Ranking antibody variants against a thioesterase domain-containing protein

A tyrosine on a strand, with glutamates all around it, marks the site on this target, a thioesterase domain-containing protein. The binder is an antibody Fv. All structures and binding effects described here are computed, and none has been measured.

Target sequence: MTEEIFEAIRRRVAEEPYAEKMGLKLVEVAEGYALVEMRFTEEMENIFGMAHGGAIFSLIDEAFEVASNSHGTVSVALSMSVTYVSSPKKGETLQAEAEEVSRSNRVATYDIRVKTAGGDLIAICQALVYRKRDPLPFI

Starting design: VH: QVQLVQSGAEVKKPGASVKVSCKASGYTFTYYLMHWVRQAPGQGLEWMGRIAGESGSTKYAPRLQDRVTMTRDTSTSTVYMELSSLRSEDTAVYYCARGGNNFIDYWGQGTTVTVSS VL: DVVMTQSPLSLPVTLGQPASISCKSSQSLLYNNVYANLNWFQQRPGQSPRRLIYEISNRDSGVPDRFSGSGSGTDFTLKISRVEAEDVGVYYCMQLFGPTFTFGQGTRLEIK

A model of the two together, with the target as the first chain:
């Protein structure tokens, strides 16, 4: 059942230790779609006091992971290409919106955009998965 | 028994705005996107945009983005489409349609909007 | 934007005979493998559209076996093996490529 898949994904993300550590919150999952949010905190600053690229990437990766597995079968990341556009201010809530661009039996491509609540673009990512036939193990 | 029930027909003058509602039932509203598609008399289908049920995140067709606004109320499982600065060319049947990022599976009954001088 | 072009726009058919509707995209959606989010919808007179075919060739639930979809690259086809009276209506192809959904102009199927 499609809704069973989404319920299982929400439960699994809510239990994910890395998501808890980074403050990643799954806002929405739908087939080929995900929205994840994260508050930018001082623990996420780089050596210049700006947003660490790794923190922004963690937000991107969570959205990408949810969207690519939203069909109920295992997807494995092959490549992700991130362009960082600007740095958010400390305390801002960031959202990564992942959208499936194309899907075949073996591969699927995704666009992920990170924006502030005010709509300012922080980063963009294009990503590719290899699709397996195996059902998600936590269903 | 997915159902999408839209508000009734509207007659408007050029320059006015119209707001069409679409109430969803029979599924978990926050697990789907809602698309809006219109059909001018004797014409084909034109995709207008979509709204994500939980977040309210929107994406609009570029030709309409300056005039269309989509919102939703998760407590009533209802989406709204508002089209402003109406022109005679906006006379159409407006449909809401449930789907995901790459599909549409169920359609509302349609709402006729007539724009006349 | 990707333009979807259907032919014919009007398709009169004798009951019990086959019908074929073509849909062509302005850009190739495929190269070595057939994969496209190409769908077919039926709109009976006075009704909202109904999905018939998703992902080129998969029949939706409750769609009769006489409907089939095929195609690759830029060329896609919906076939009805034996037209019945209930098949009267307008048929649309639709796909998502890039930022928007796009529809063909529709093919009006009529019994002659």
């Amino acid at each position: 059942m499609t809704e069973e898949i989404f319920e299982a994904i929400r439960r699994r993300v809510a239990e994910e230790p890395y998501a808890e550590k980074m403050g990643l919150k799954l806002v929405e999952v739908a087939e080929g779609y995900a929205l994840v949010e994260m508050r930018f905190t001082e623990e996420m600053e780089n050596i210049f006091g700006m947003a660490h690229g790794g923190a922004i990437f963690s937000l991107i990766d969570e959205a990408f992971e949810v969207a690519s597995n939203s069909h109920g079968t295992v997807s494995v990341a092959l490549s992700m290409s991130v362009t960082y556009v600007s740095s958010p201010k400390k305390g801002e809530t960031l959202q990564a919106e992942a959208e499936e661009v194309s899907r075949s039996n073996r591969v699927a491509t995704y666009d992920i955009r990170v924006k502030t609540a005010g709509g300012d673009l922080i980063a963009i990512c294009q990503a590719l998965v290899y699709r397996k036939r195996d059902p998600l193990p936590f269903i | 028994q997915v159902q999408l029930v839209q508000s009734g027909a509207e007659v408007k003058k050029p320059g006015a705005s119209v707001k069409v509602s679409c109430k969803a039932s029979g599924y978990t509203f926050t697990y789907y996107l809602m698309h809006w598609v219109r059909q001018a008399p004797g014409q084909g289908l034109e995709w207008m945009g979509r709204i994500a049920g939980e977040s309210g995140s929107t994406k609009y067709a570029p030709r309409l983005q300056d005039r269309v606004t989509m919102t939703r109320d998760t407590s009533t499982s209802t989406v709204y489409m508002e089209l402003s600065s109406l022109r005679s060319e906006d006379t159409a049947v407006y449909y809401c349609a449930r789907g995901g990022n790459n599909f549409i599976d169920y359609w509302g009954q349609g709402t006729t909007v007539t724009v006349s001088s | 934007d990707v333009v979807m072009t259907q032919s014919p726009l009007s398709l009169p058919v004798t009951l019990g005979q086959p019908a074929s509707i073509s849909c062509k995209s302005s850009q190739s959606l495929l190269y070595n493998n057939v994969y496209a989010n190409l769908n077919w919808f039926q709109q009976r007179p006075g009704q909202s559209p109904r999905r018939l075919i998703y992902e080129i060739s998969n029949r939706d639930s409750g769609v009769p076996d006489r409907f089939s979809g095929s195609g690759s690259g830029t060329d896609f086809t919906l076939k009805i093996s034996r037209v019945e009276a209930e098949d009267v209506g307008v048929y649309y192809c639709m796909q998502l490529f890039g930022p928007t959904f796009t529809f063909g102009q529709g093919t009006r199927l009529e019994i002659k």

Residues are numbered sequentially along each chain, not by an antibody convention. Each trial is compared with the working design, meaning the best variant up to that point.

Trial 1. Heavy-chain K59 forms a salt bridge with target E99, and heavy-chain F103 rests against target E31. What happens with K59→Y + F103→K?

Result: Predicted affinity decreases sharply, and the variant cannot be placed reliably on the target. Tyrosine cannot replace the charge at 59, and lysine lacks the ring at 103. Either loss could be responsible. The starting design stays.

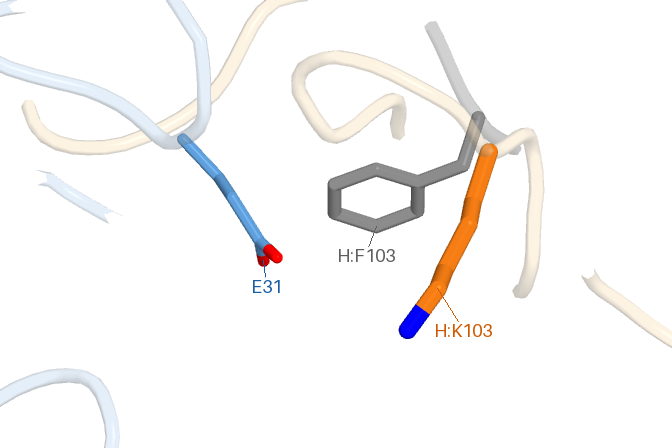
Heavy-chain F103→K overlaid on the earlier pose, with the old side chain in gray, the new one in orange and target E31 in blue. These views use one predicted model apiece and draw its polar contacts as dashes; the text follows the consensus of the predictions, so the two can differ.

Trial 2. Heavy-chain A52 lies against target Y33, while heavy-chain F103 contacts target E31. How does A52→Y + F103→N compare?

Result: This pair is predicted to impair binding severely, leaving no dependable model of the complex. Tyrosine may be too bulky for the space alanine fills, and asparagine offers less packing surface than phenylalanine, but the two effects cannot be separated. Neither change is kept.

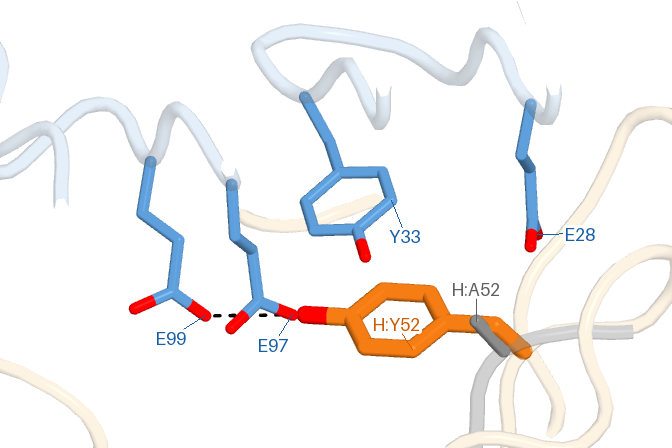
Heavy-chain A52→Y with target E28, Y33, E97 and E99.

Trial 3. Heavy-chain S57, in CDR-H2, hydrogen-bonds to target E97. What does S57→I do?

Result: Predicted affinity increases, and I57 enters the working design. The isoleucine gives up the hydrogen bond and settles against target L35. Elsewhere, heavy-chain N102 gains packing with target E100, while light-chain Y35 loses its packing with target R103 and S104. Covering a leucine on the target's strand is probably worth more than a hydrogen bond that water can also supply.

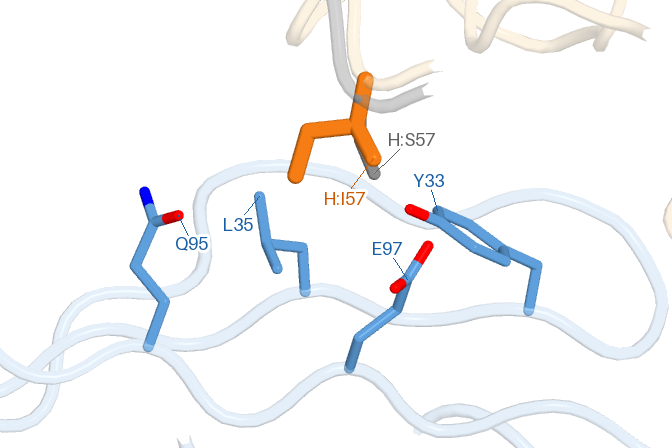
Heavy-chain S57→I with target Y33, L35, Q95 and E97.

Trial 4. Heavy-chain E54 contacts target V27 and E28, with a backbone hydrogen bond to the latter. Heavy-chain N101 pairs backbone to backbone with target E31, lies against G32 and E99, and hydrogen-bonds to the backbone of E100. What follows from E54→S + N101→G?

Result: There is a large predicted loss, with no trustworthy binding arrangement, and the pair is dropped. Shortening both side chains plausibly removes support from CDR-H2 and CDR-H3 at once.

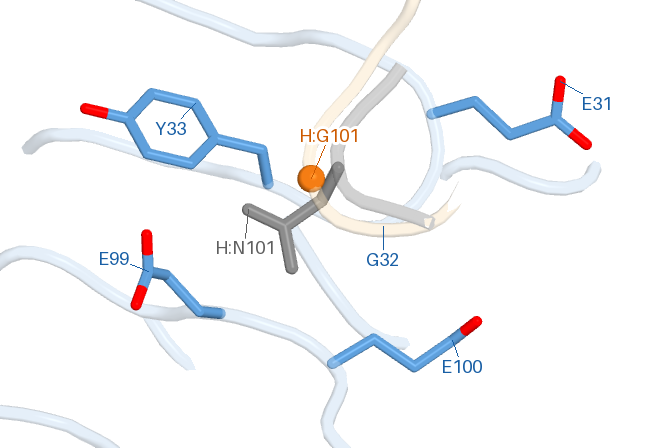
Heavy-chain N101→G with target E31, G32, Y33, E99 and E100.

Trial 5. Heavy-chain A52 presents its methyl group to target Y33. What is the effect of A52→R?

Result: The variant is predicted to bind far more weakly, so alanine stays. Arginine still touches target Y33 and adds packing and a salt bridge with target E28, but its neighbours pay for it. Heavy-chain L33 loses contact with target Y33, heavy-chain R50 its salt bridge to target E97, and heavy-chain G53 its backbone hydrogen bond to target E28. The position seems to lack room for a large side chain, which would also fit the tyrosine in trial 2.

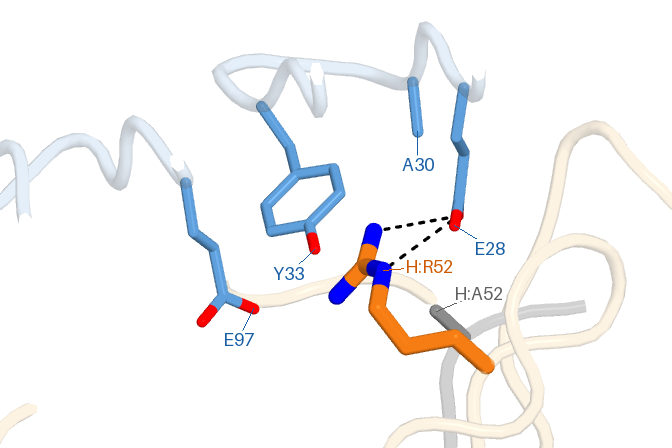
Heavy-chain A52→R with target E28, A30, Y33 and E97.

Trial 6. Heavy-chain N101 spans two stretches of the target, touching E31 and G32 in a loop and E99 and E100 in a strand. How does N101→G fare alone?

Result: It is predicted to be deleterious and is not kept. Glycine retains the backbone pairing with target E31 but loses the other contacts. Light-chain Y35 gains a backbone hydrogen bond with target R103, apparently too little to replace the asparagine side chain. The loss is smaller than in trial 4, suggesting that heavy-chain E54→S adds to the damage there.

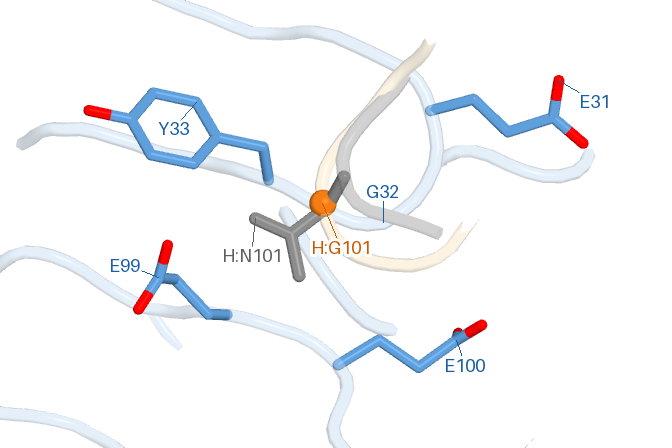
Heavy-chain N101→G beside target E31, G32, Y33, E99 and E100.

Trial 7. Heavy-chain T28 hydrogen-bonds to target E3 through both backbone and side chain, and heavy-chain G100 only grazes target E31. What comes of T28→L + G100→I?

Result: A steep predicted loss rules out the pair, and no clear bound position emerges. Leucine has no hydroxyl to offer target E3, and isoleucine may crowd CDR-H3 or restrict its shape. The share of each is unknown.

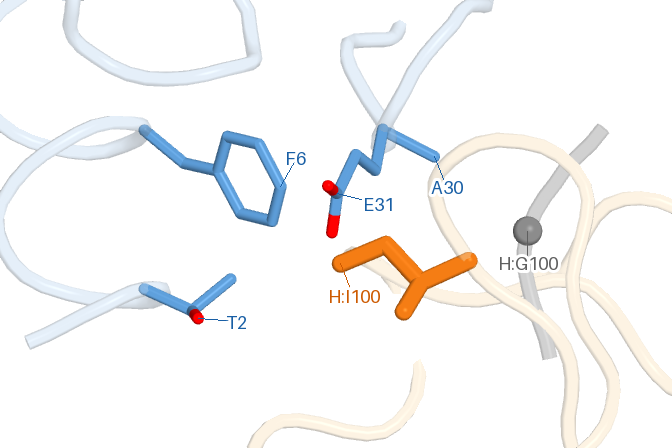
Heavy-chain G100→I overlaid on the earlier pose, with target T2, F6, A30 and E31.

Trial 8. Heavy-chain T28 makes its hydrogen bonds to E3 on a target helix. What if the only change is T28→E?

Result: Predicted affinity decreases greatly, and the model cannot settle on a placement. Glutamate probably fits poorly because it replaces a hydrogen-bond donor with a negative charge facing another. Threonine stays.

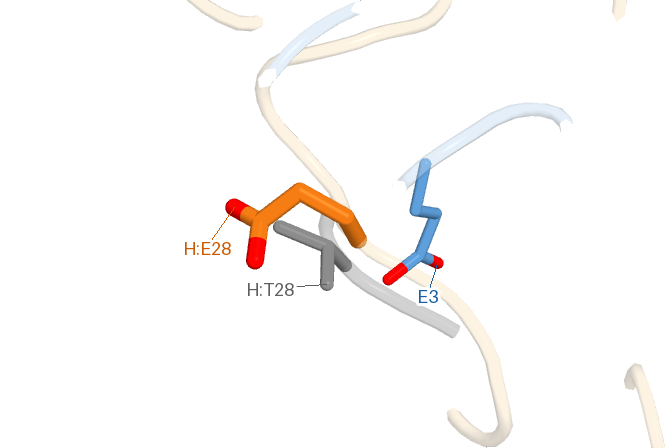
Heavy-chain T28→E overlaid on the earlier pose, with target E3.

Trial 9. Light-chain L96, in CDR-L3, makes only glancing contact with target E100. What does L96→S bring?

Result: It brings a predicted gain and joins the working design. Serine merely brushes target V101, so its own contacts do not explain the outcome. Neighbouring light-chain F97 now lies against target S102, and perhaps the smaller residue lets the loop sit more favorably.

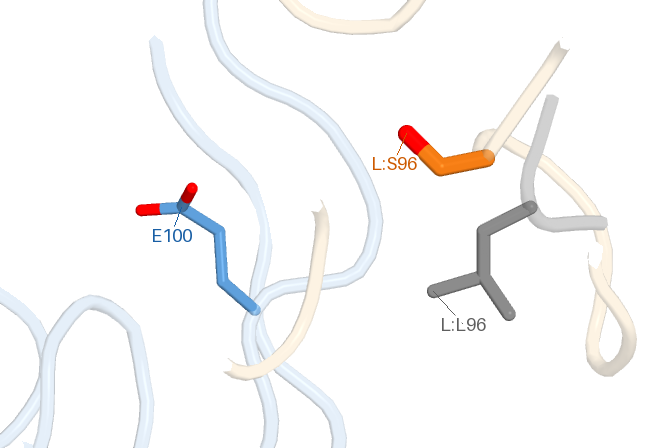
Light-chain L96→S with target E100.

Trial 10. In the working design, heavy-chain Y32 leans on target E3. How does binding respond to Y32→D?

Result: The change is predicted to be strongly deleterious and is discarded. No reliable complex is available to inspect, but the likely costs are the loss of the ring's packing and repulsion between aspartate and target E3.

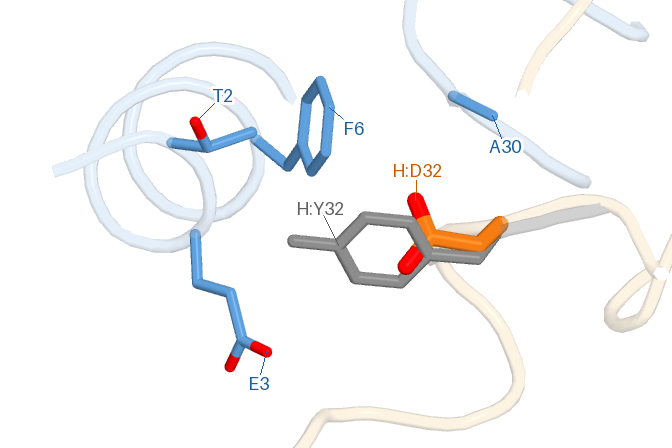
Heavy-chain Y32→D overlaid on the earlier pose, with target T2, E3, F6 and A30.

Trial 11. Heavy-chain R50 forms salt bridges with target E97 and E99, and heavy-chain G53 makes a backbone hydrogen bond to target E28. Where does R50→H + G53→K rank?

Result: The variant is predicted to bind much more weakly, with its orientation unresolved, and the working design stands. Histidine is shorter than arginine and mostly uncharged, so it probably cannot hold both glutamates. Replacing glycine may also strain CDR-H2, though neither change is tested alone.

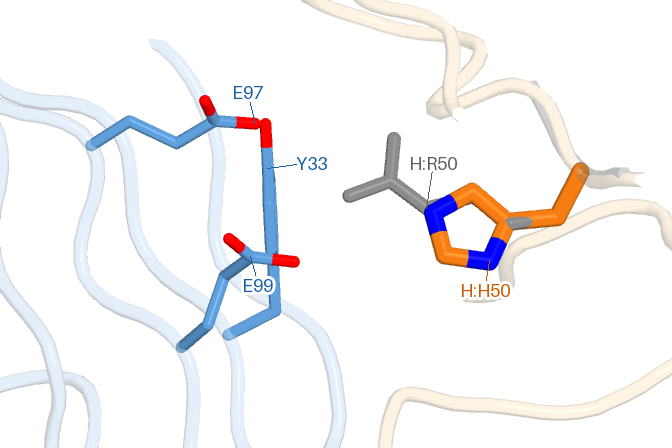
Heavy-chain R50→H overlaid on the earlier pose, with target Y33, E97 and E99.

Trial 12. Heavy-chain Y27 scarcely reaches target E3, while heavy-chain E54 sits against target V27 and E28 and makes a backbone hydrogen bond to the latter. What is expected of Y27→N + E54→Q?

Result: The pair is predicted to impair binding and is set aside. Heavy-chain N27 now contacts target E3, but heavy-chain T28 and Y32 lose their hold on that residue. Heavy-chain Q54 keeps target E28 and loses V27, while heavy-chain L33 picks up target A30. The disturbance around target E3 is a plausible cause, although position 54 may contribute.

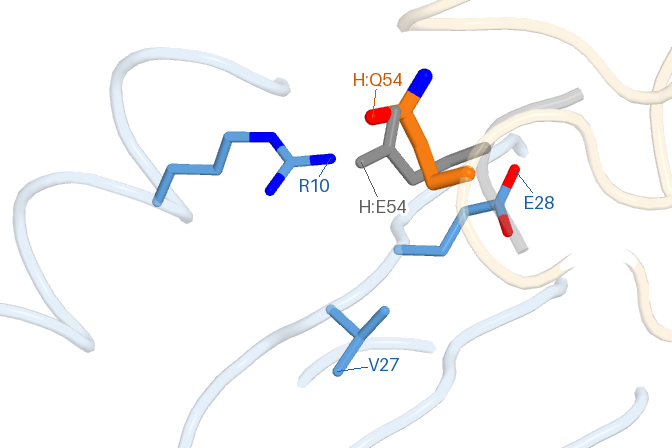
Heavy-chain E54→Q with target R10, V27 and E28.

Trial 13. Heavy-chain F103 rests on target E31. Light-chain A36 touches target R103 and shares a backbone hydrogen bond with it. What happens with heavy-chain F103→Y + light-chain A36→K?

Result: The variant is predicted to bind more tightly, and both changes carry forward. Heavy-chain Y103 keeps the contact with target E31. Light-chain K36 loses the backbone bond, but lies along target R103 and S104 and hydrogen-bonds to N105. Heavy-chain Y32 also gains a hydrogen bond to target E3. These additions seem to outweigh the approach of like charges: light-chain K36 near target R103 and R131, and light-chain E55 near target E31. Neither change can be credited alone.

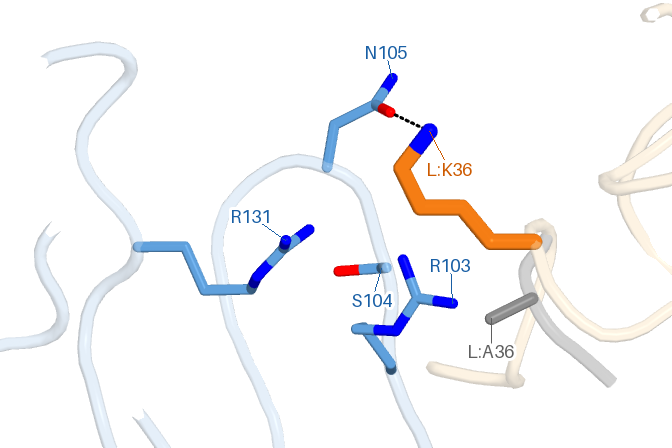
Light-chain A36→K with target R103, S104, N105 and R131.

Trial 14. Heavy-chain Y31 nestles among target E3, F6, E7, R10 and V29, and hydrogen-bonds to E7. What does Y31→L do?

Result: The predicted loss is large, and the modelled complex is too uncertain to interpret. Leucine cannot make the side-chain hydrogen bond and probably covers less of the helix than the aromatic ring does. Tyrosine stays.

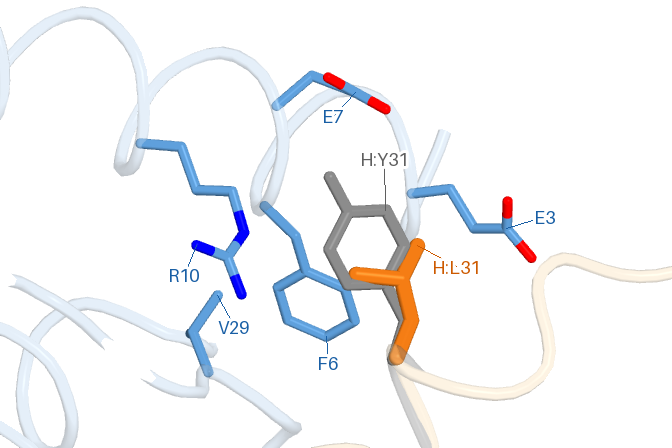
Heavy-chain Y31→L overlaid on the earlier pose, with target E3, F6, E7, R10 and V29.

The best design overall is that of trial 13, which carries heavy-chain S57→I + F103→Y and light-chain A36→K + L96→S. It is predicted to bind far more tightly than the start, and its interface is modelled with confidence.

Final design: VH: QVQLVQSGAEVKKPGASVKVSCKASGYTFTYYLMHWVRQAPGQGLEWMGRIAGESGITKYAPRLQDRVTMTRDTSTSTVYMELSSLRSEDTAVYYCARGGNNYIDYWGQGTTVTVSS VL: DVVMTQSPLSLPVTLGQPASISCKSSQSLLYNNVYKNLNWFQQRPGQSPRRLIYEISNRDSGVPDRFSGSGSGTDFTLKISRVEAEDVGVYYCMQSFGPTFTFGQGTRLEIK

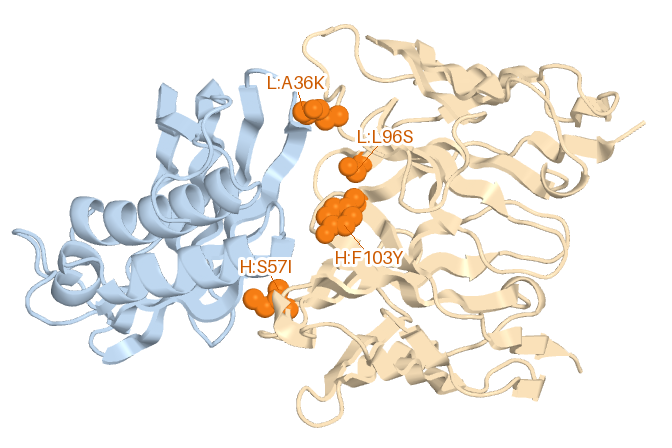
The whole final complex, with the target in pale blue, the binder in pale orange and the side chains that differ from the start as orange spheres.

Against the target's helix, the predictions favor hydrogen-bond donors and aromatic rings: heavy-chain T28 and Y32 at target E3, and heavy-chain Y31 across the patch around target F6 and E7. Along the strands, they favor a small heavy-chain residue 52 against target Y33 and a hydrophobic heavy-chain residue 57 against target L35. Heavy-chain N101 is preferred to glycine for linking the target's loop and strand. Positive charges at heavy-chain 50 and 59, facing the target's E97 and E99 patch, and an aromatic ring at heavy-chain 103 also appear useful, though that evidence comes from paired changes. In the light chain, serine is favored over leucine at 96, and lysine at 36 is accepted alongside heavy-chain Y103.

The predictions argue against acidic residues facing target E3, against leucine at heavy-chain 31, and against bulk at heavy-chain 52, even when it adds a salt bridge.